A minibinder against an RNA 2',3'-cyclic phosphodiesterase

The target is an RNA 2',3'-cyclic phosphodiesterase from Evansella, or possibly one domain of it. The site is a set of strands carrying aromatic and hydrophobic side chains, bordered by loops rich in lysine and arginine.

The target sequence is: MANTHHFIGISLPKSIRSNLVEIQHKLNLSHYFKKLTNASDFHITLLFLGGWNLEKKEKLWDSLHGKMEGIPPFQLSLNKISFFGKEEQPRVVWVGLEENKTLIQLHDAIIEVADIHGFELDKRPFRPHITLGKSFASKETFHYKTITDQWGKAFPVDEINLFQVIPGQSPMYKSISKIKLSR

The starting binder, a helical protein of 90 residues, is: MTPEEEERARSVLDTVADQLMFQLMKRLLALRAQGRPEDEAEMEEIREALIGLVPLFESYSPEEKEKFPPEYRELMRELKREYERQRRRQ

Predicted complex (target, then binder):
Amino acid sequence: MANTHHFIGISLPKSIRSNLVEIQHKLNLSHYFKKLTNASDFHITLLFLGGWNLEKKEKLWDSLHGKMEGIPPFQLSLNKISFFGKEEQPRVVWVGLEENKTLIQLHDAIIEVADIHGFELDKRPFRPHITLGKSFASKETFHYKTITDQWGKAFPVDEINLFQVIPGQSPMYKSISKIKLSR
Amino acid sequence: MTPEEEERARSVLDTVADQLMFQLMKRLLALRAQGRPEDEAEMEEIREALIGLVPLFESYSPEEKEKFPPEYRELMRELKREYERQRRRQ
């Protein structure tokens, strides 16, 4: 295999994955979107690495072991439904996260190490989220109920994952390595 | 690709799959331009991956597709024909 594709992210516990599937159903997302995120694919993206440069990615991942020792395990909570794209026909519908200082610290640490290793970085602000659906495919204007969902349940984050991306498959993402926070 | 063209395309790259698709497009077109025989296997692997991502690109609106340079859109039209050919055999 000449090339493999990767990103760094946070995997979600089973109870959260089940809750997200329930939200997909409650919002009737299959009526509006061509592609719903597979339950096994729910994640929070921290850094896209892409393909090629396997040695460089390996060096980055090794460097992160040391960097992650300074970041304790923390809690995250889901907080809202939102979207990217046009209000009437959103490109992506996602679930947001309560602001978390440690999550920002974690992302910044990963970006700092990636910059040192010469990775090209996305200049857009960090906007942590969990994608529920994409590829709007309805003739109807998107409508969703914003009040009925249950928010606020915390879940632990005690590791980061190196995910392999397998194009054209569902599920598309596979965790192939992990670094624990606070060892 | 100019910095302005890249920034324009990146404005619609919201998910890992979007970013992967764009990277694969860029790599395939760069390898085609070099025309080296030793790149043939890599180009074929990229083509297969991009064929799997045709539904993603086809889900973009016409306005969103216009964020990509013309040669990128032409590449995906080419791969769409291959994608459709494969589906007809199911």

All structures and outcomes here are computed, with each effect inferred by comparing predicted interfaces.

At the start, the binder's second helix lays V16 against the target's F7, T45, F48 and Y173, and its third helix runs past the target's W52, P167 and K134. Each candidate makes a pair of swaps in the best design so far. Swapped residues are always the binder's, and the partners they touch are the target's.

The first candidate is R10Y+L24N. R10, in the first helix, makes a backbone hydrogen bond with the target's R124, and L24, in the second, rests against H5 and W52. Honestly, the prediction looks like a big step backward. The model cannot place the binder with confidence, so there are no new contacts to read. Asparagine may be too polar for those rings, though the tyrosine could equally be responsible.

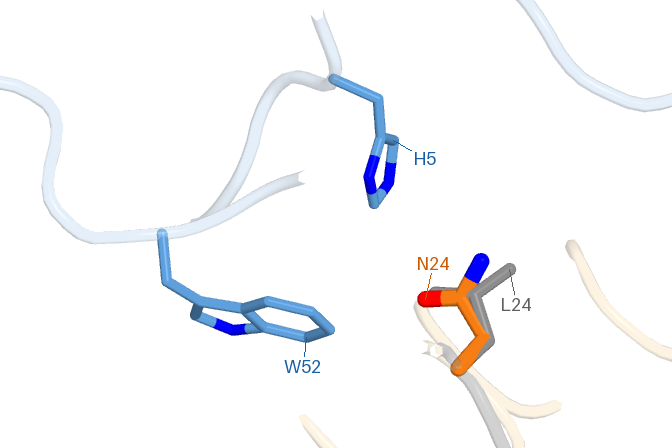
L24N laid onto the earlier pose near the target's H5 and W52, with the old side chain gray, the new one orange and target residues blue. The close-ups each come from a single predicted structure, whose polar contacts are dashed; the text follows the consensus of the predictions, so the two can differ.

Next is L13A+R27I. L13, in the loop after the first helix, has a backbone hydrogen bond with R124, while R27 in the second helix lies against W52. In the modelled complex, this pair reduces affinity sharply. Both contacts survive, but the binder's Q23 leaves W52 and its L56 leaves K134. That suggests a subtle change in seating, without saying which swap causes it.

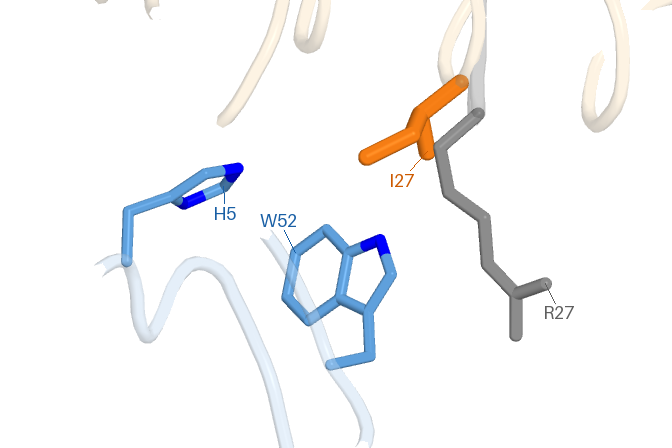
R27I beside the target's H5 and W52.

L13M+I46A changes the same loop residue along with I46, which touches W52 from the third helix. By the model's reckoning, it binds about as well as the starting design, which we keep. Methionine preserves the backbone bond to R124, and alanine makes no lasting contact. The isoleucine's contact with W52 therefore seems dispensable.

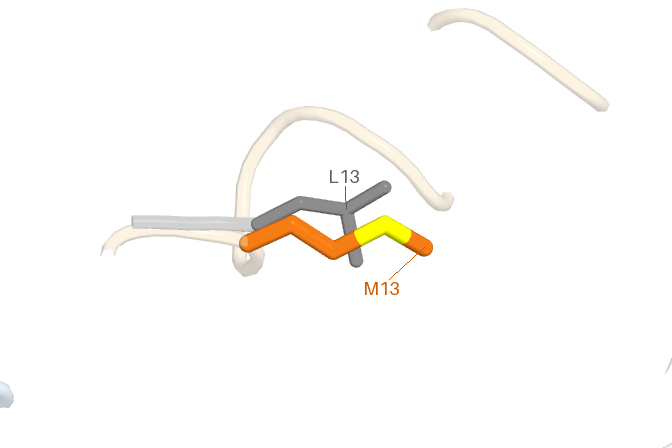
L13M, with no target residue close enough to be drawn.

In Q19K+L53A, the old glutamine lies on F48 from the second helix, and the leucine meets P167 from the third. This looks like a large improvement in predicted binding, and it becomes the best design so far. K19 stays on F48 and adds a salt bridge to D122, despite having R124 nearby, while A53 lets go of P167. Elsewhere the binder's T15 gains F84 and its A17 gains K134, as some other contacts lapse. Lysine plausibly suits the spot because its long stem can cover a ring while its tip reaches an acid, but the smaller residue at 53 may also help the helices settle.

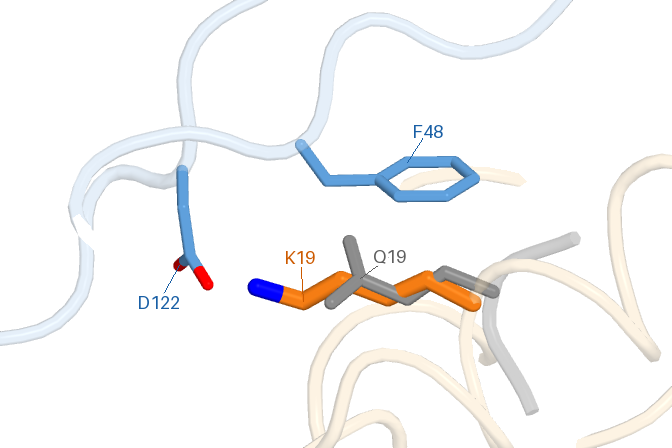
Q19K with the target's F48 and D122.

K19Y+E64G replaces that lysine, between F48 and D122, and the fourth-helix glutamate that pairs with R91. For the complex, the computed effect is a severe loss of affinity. No reliable pose emerges. Both salt bridges are necessarily forfeited, and glycine may loosen the helix as well.

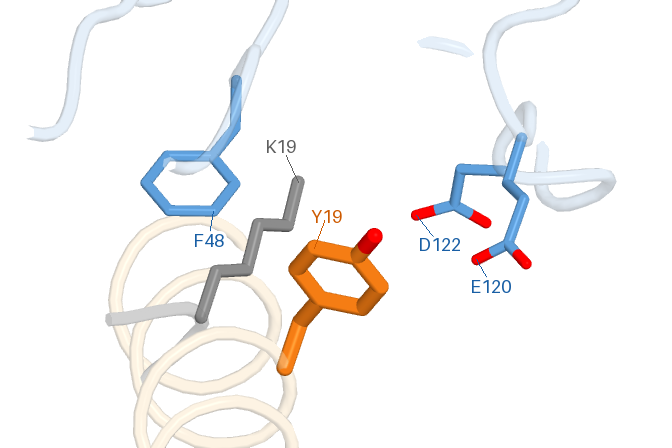
K19Y laid onto the earlier pose, with the target's F48, E120 and D122.

Then comes Q23S+A49L. Q23, in the second helix, now touches H5, F48 and W52, whereas A49 in the third only grazes P167. The model rates this a stronger binder than the best design so far, so both swaps are carried forward. Serine hydrogen-bonds to H5, leucine sits properly on P167, and the binder's L20 also gains contact with that proline. A short polar group for the histidine and more hydrophobic surface for the proline both make sense, though I cannot divide the credit. K19 loses its bridge to D122, so that bridge is apparently not essential.

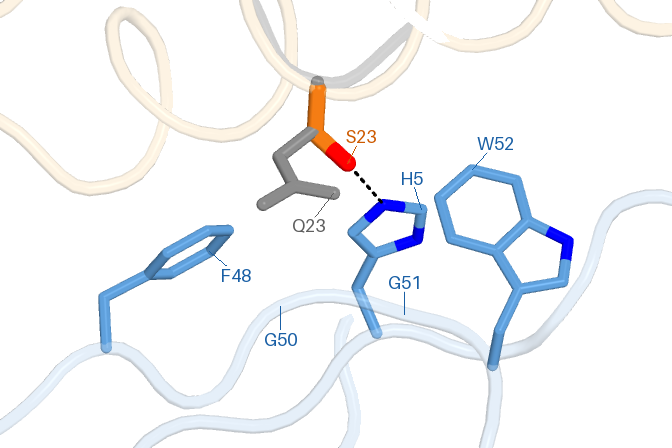
Q23S with the target's H5, F48, G50, G51 and W52.

In D18E+R89A, the second-helix aspartate is by now paired with R91, and R89, in the fifth helix, has no regular partner on the target. The prediction looks like an improvement, and this becomes the best design so far. E18 keeps the salt bridge and A89 stays clear of the target. The binder's L56 gains a backbone hydrogen bond with S135, and its S59 reaches R91 and F136, while its E42 loses a hydrogen bond to W52. The longer acid may allow better seating, or shedding a positive charge may help against this basic site.

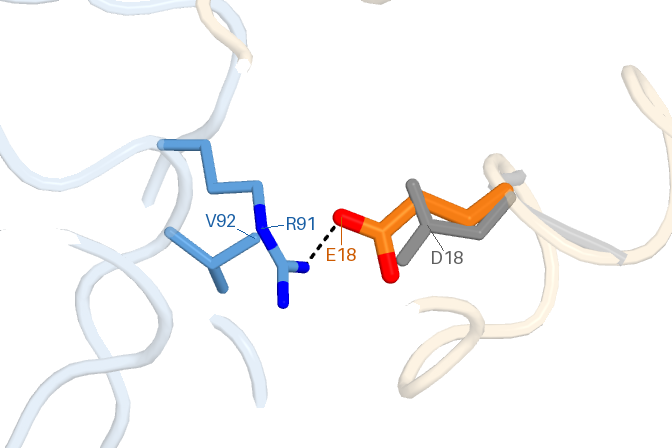
D18E beside the target's R91 and V92.

L24P+E45P alters the leucine on H5 and a third-helix glutamate that touches A2. Affinity in the complex is predicted to fall steeply. The binder has no dependable placement. Proline lacks the amide hydrogen a helix needs, so damage to both main binding helices is the likely explanation.

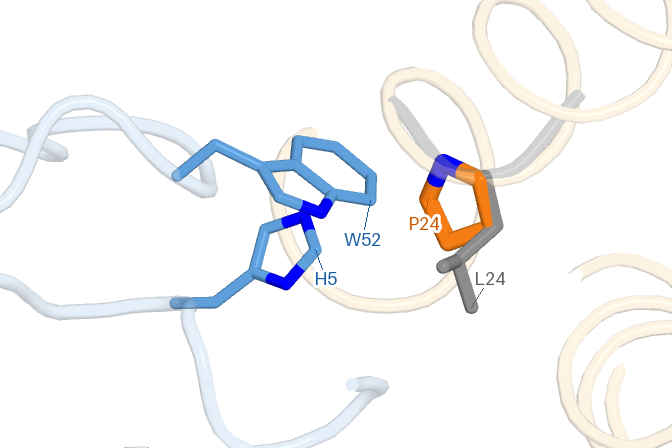
L24P laid onto the earlier pose near the target's H5 and W52.

Next is R10H+K19V. R10 now has a salt bridge to E120 as well as its backbone bond with R124, and K19 lies on F48. As the model sees it, this binds far more weakly than the best design so far. The pose is unresolved. Valine is short, branched and a poor helix former, so it may fail to cover F48, and the histidine ring may fit badly at 10.

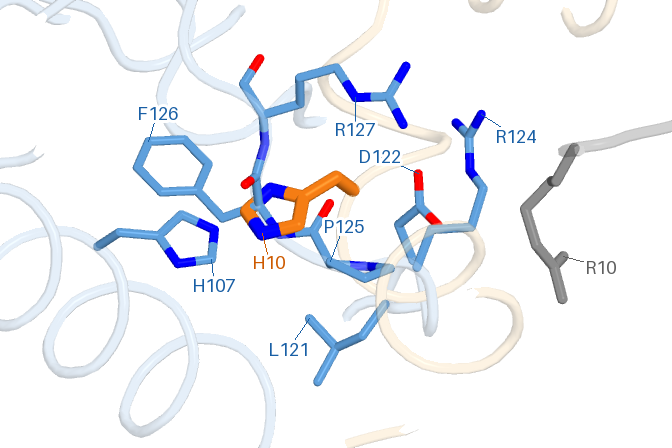
R10H laid onto the earlier pose, with target residues including D122, R124 and F126.

R10Q+L49V changes that same arginine and the leucine touching A2 and P167. Honestly, the prediction looks like a wash, and neither swap is kept. Q10 holds the backbone bond but gives up E120, while V49 keeps P167 but gives up A2. Position 10 seems not to require a charge, although K19 regains its bridge to D122 and might be compensating.

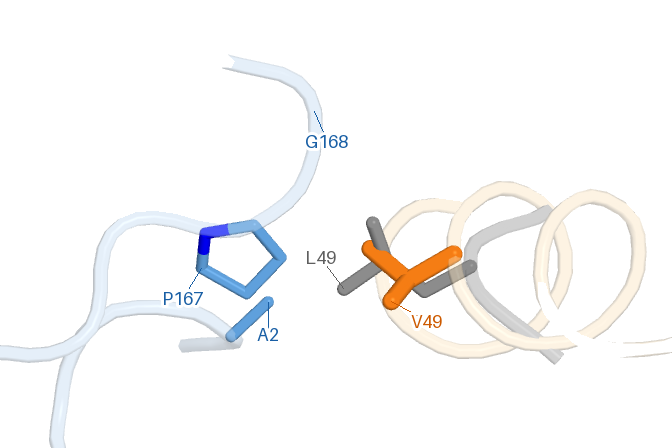
L49V with the target's A2, P167 and G168.

In S61A+E64P, the serine touches K86 from the loop before the fourth helix, and the glutamate lies against R91 and forms a salt bridge with it. The pair is computed to be strongly affinity-reducing. The model finds no convincing pose. As with glycine at 64, the acid is gone and the local backbone is probably disturbed, though neither substitution is tested alone.

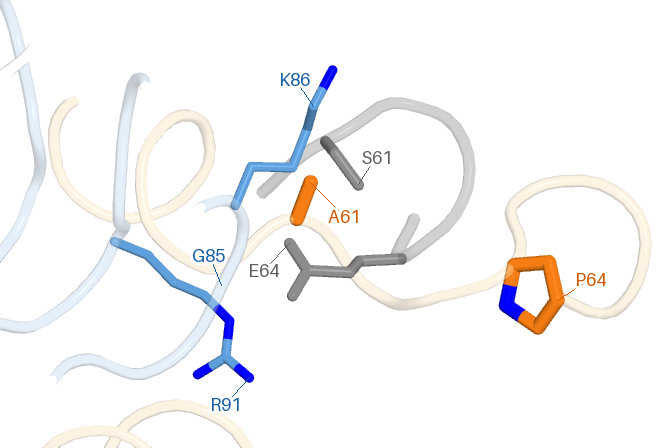
E64P and S61A laid onto the earlier pose, with the target's G85, K86 and R91.

V16E+L20W changes the second helix where V16 nestles among F7, T45, F48 and Y173, and L20 touches H5 and P167. The model makes it a much weaker binder than the best design so far. E16 adds hydrogen bonds to H43 and T45, and W20 reaches V165, but the pose shifts and the binder's R10 loses both E120 and R124. Probably the new bonds cannot repay the cost of burying a charge among aromatic rings, or the tryptophan pushes the helix out of place.

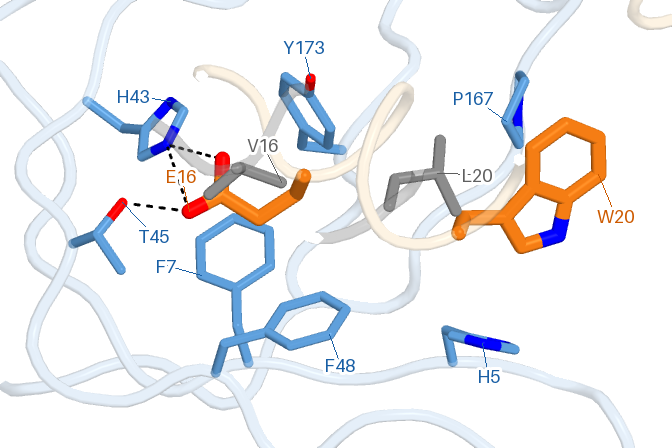
V16E and L20W among the target's H5, F7, H43, T45, F48, P167 and Y173.

In V12W+L56F, the first-helix valine only brushes R91 and R124, while the third-helix leucine lies along K134 and has its backbone bond with S135. Predicted binding takes a long step backward. W12 still hardly reaches R91. F56 stays on K134 but loses the S135 bond, and the binder's S59 comes off F136, suggesting that the extra bulk keeps this helix from settling against the target's loop.

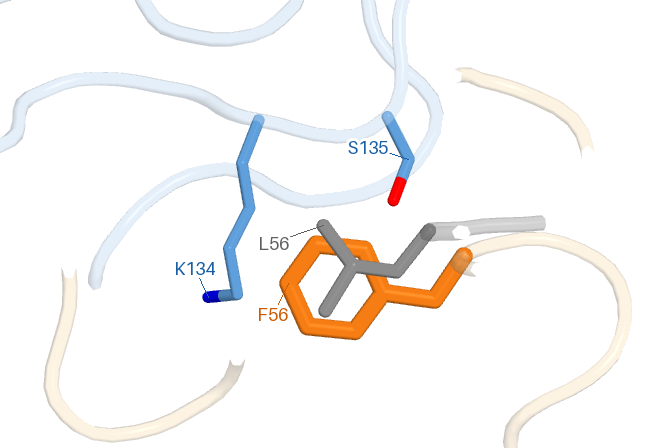
L56F beside the target's K134 and S135.

D14R+L56Y changes that leucine again, plus the loop aspartate that touches F84 and forms salt bridges with R91 and R124. The expected effect on the complex is a large drop in affinity. No trustworthy pose is found. An arginine between the target's arginines should turn attraction into repulsion, and a ring at 56 is already suspect.

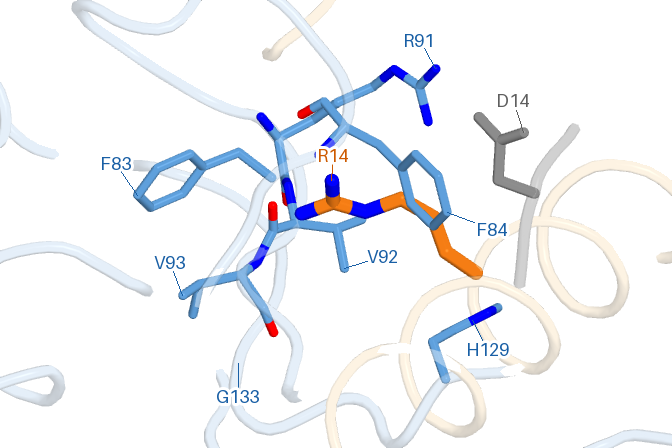
D14R laid onto the earlier pose, with target residues including F84, R91 and V92.

E18Y+K19F replaces neighbours in the second helix, the acid paired with R91 and the lysine on F48. By the model's reckoning, it binds far less well than the best design so far. Again the placement is uncertain. The bridge from 18 cannot form, and tyrosine, valine and phenylalanine at 19 have all appeared in pairs that lose the pose, hinting that a flexible chain with a polar tip fits better.

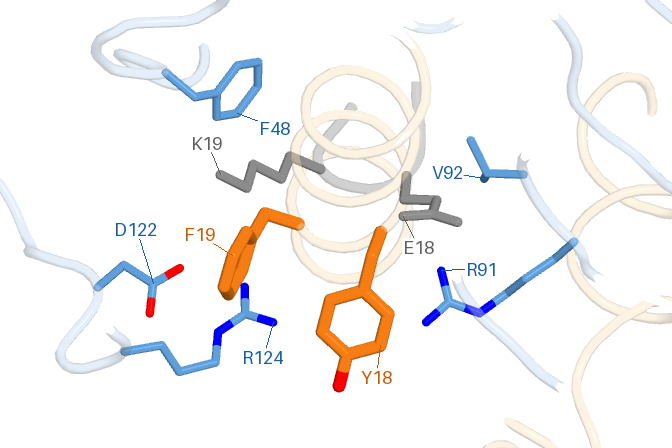
K19F and E18Y laid onto the earlier pose, with the target's F48, R91, V92, D122 and R124.

In L13M+E45I, the leucine has its backbone bond with R124, and the glutamate touches A2. This looks like a major setback in predicted binding. M13 keeps the bond, I45 has no stable contact, and farther away the binder's S59 loses R91 and F136 and its S61 loses K86. Since L13M was tolerated in an earlier pair and background, suspicion leans toward E45I, but the local contacts do not explain so large an effect.

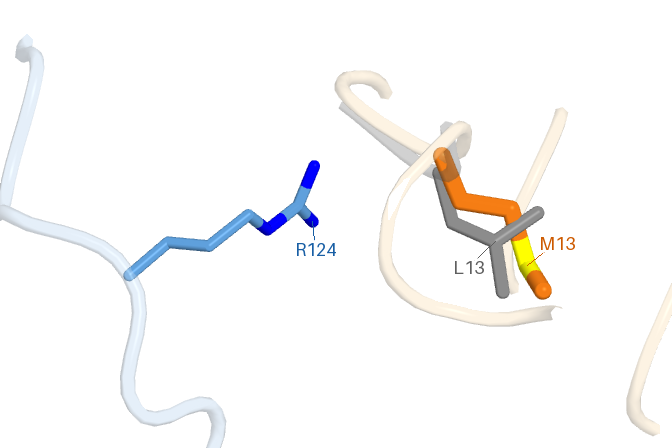
L13M near the target's R124.

P55K+Y60H swaps a third-helix proline resting on K34 and a loop tyrosine resting on R91. In the modelled complex, affinity is greatly reduced. K55 gains a backbone bond with S135 but puts its positive charge beside K34. H60 still touches R91, while the binder's L56 loses its S135 bond and its E64 no longer lies against R91. Charge repulsion is a plausible cause, as is a changed helix shape without the proline.

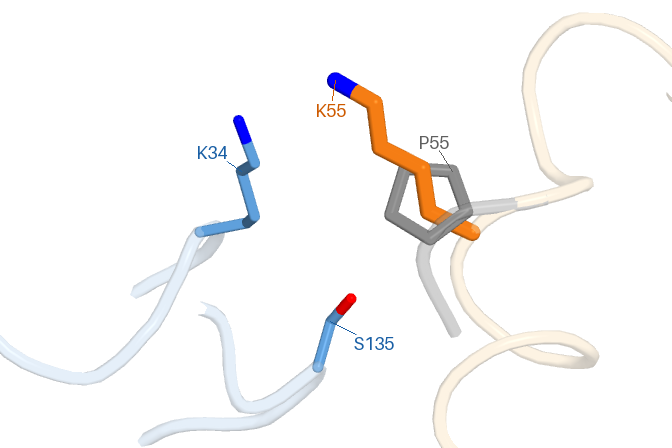
P55K beside the target's K34 and S135.

The best design overall is thus the one reached with D18E+R89A. It carries D18E+Q19K+Q23S+A49L+L53A+R89A, has a confidently modelled interface, and is predicted to bind far better than the start.

Its sequence is: MTPEEEERARSVLDTVAEKLMFSLMKRLLALRAQGRPEDEAEMEEIRELLIGAVPLFESYSPEEKEKFPPEYRELMRELKREYERQRRAQ

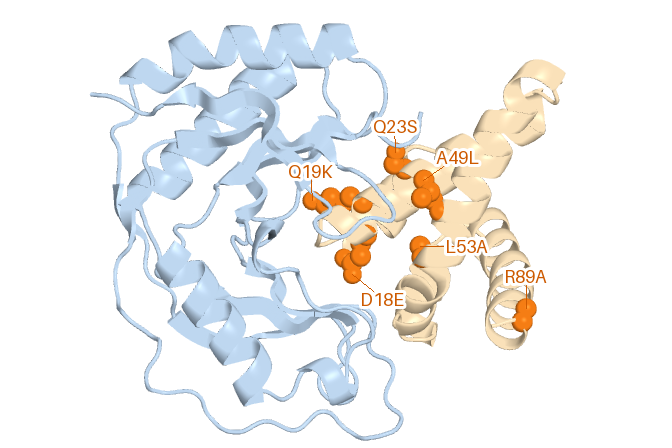
The whole final complex, with the target pale blue, the binder pale orange and side chains that differ from the start as orange spheres.

Bearing in mind that the swaps all come in pairs, the predictions favor a binder centred on its second helix. That means a compact hydrophobic residue at 16 for the target's F7, F48 and Y173, leucines at 20 and 24 against H5, a small hydrogen-bonding residue at 23, and lysine at 19 across F48. From the third helix, they favor leucine or valine at 49 for P167, alongside alanine at 53, and leucine at 56 along K134. Acids at 14, 18 and 64 suit the target's R91, with 14 also serving R124, while position 10 seems to accept arginine or glutamine.

They argue against a buried charge at 16, added positive charge facing the target's R91 or K34, rings at 10, 19 or 56, extra bulk at 20, and new prolines or glycines in the contacting helices. Additional contacts appear worthwhile only when the rest of the binder stays seated.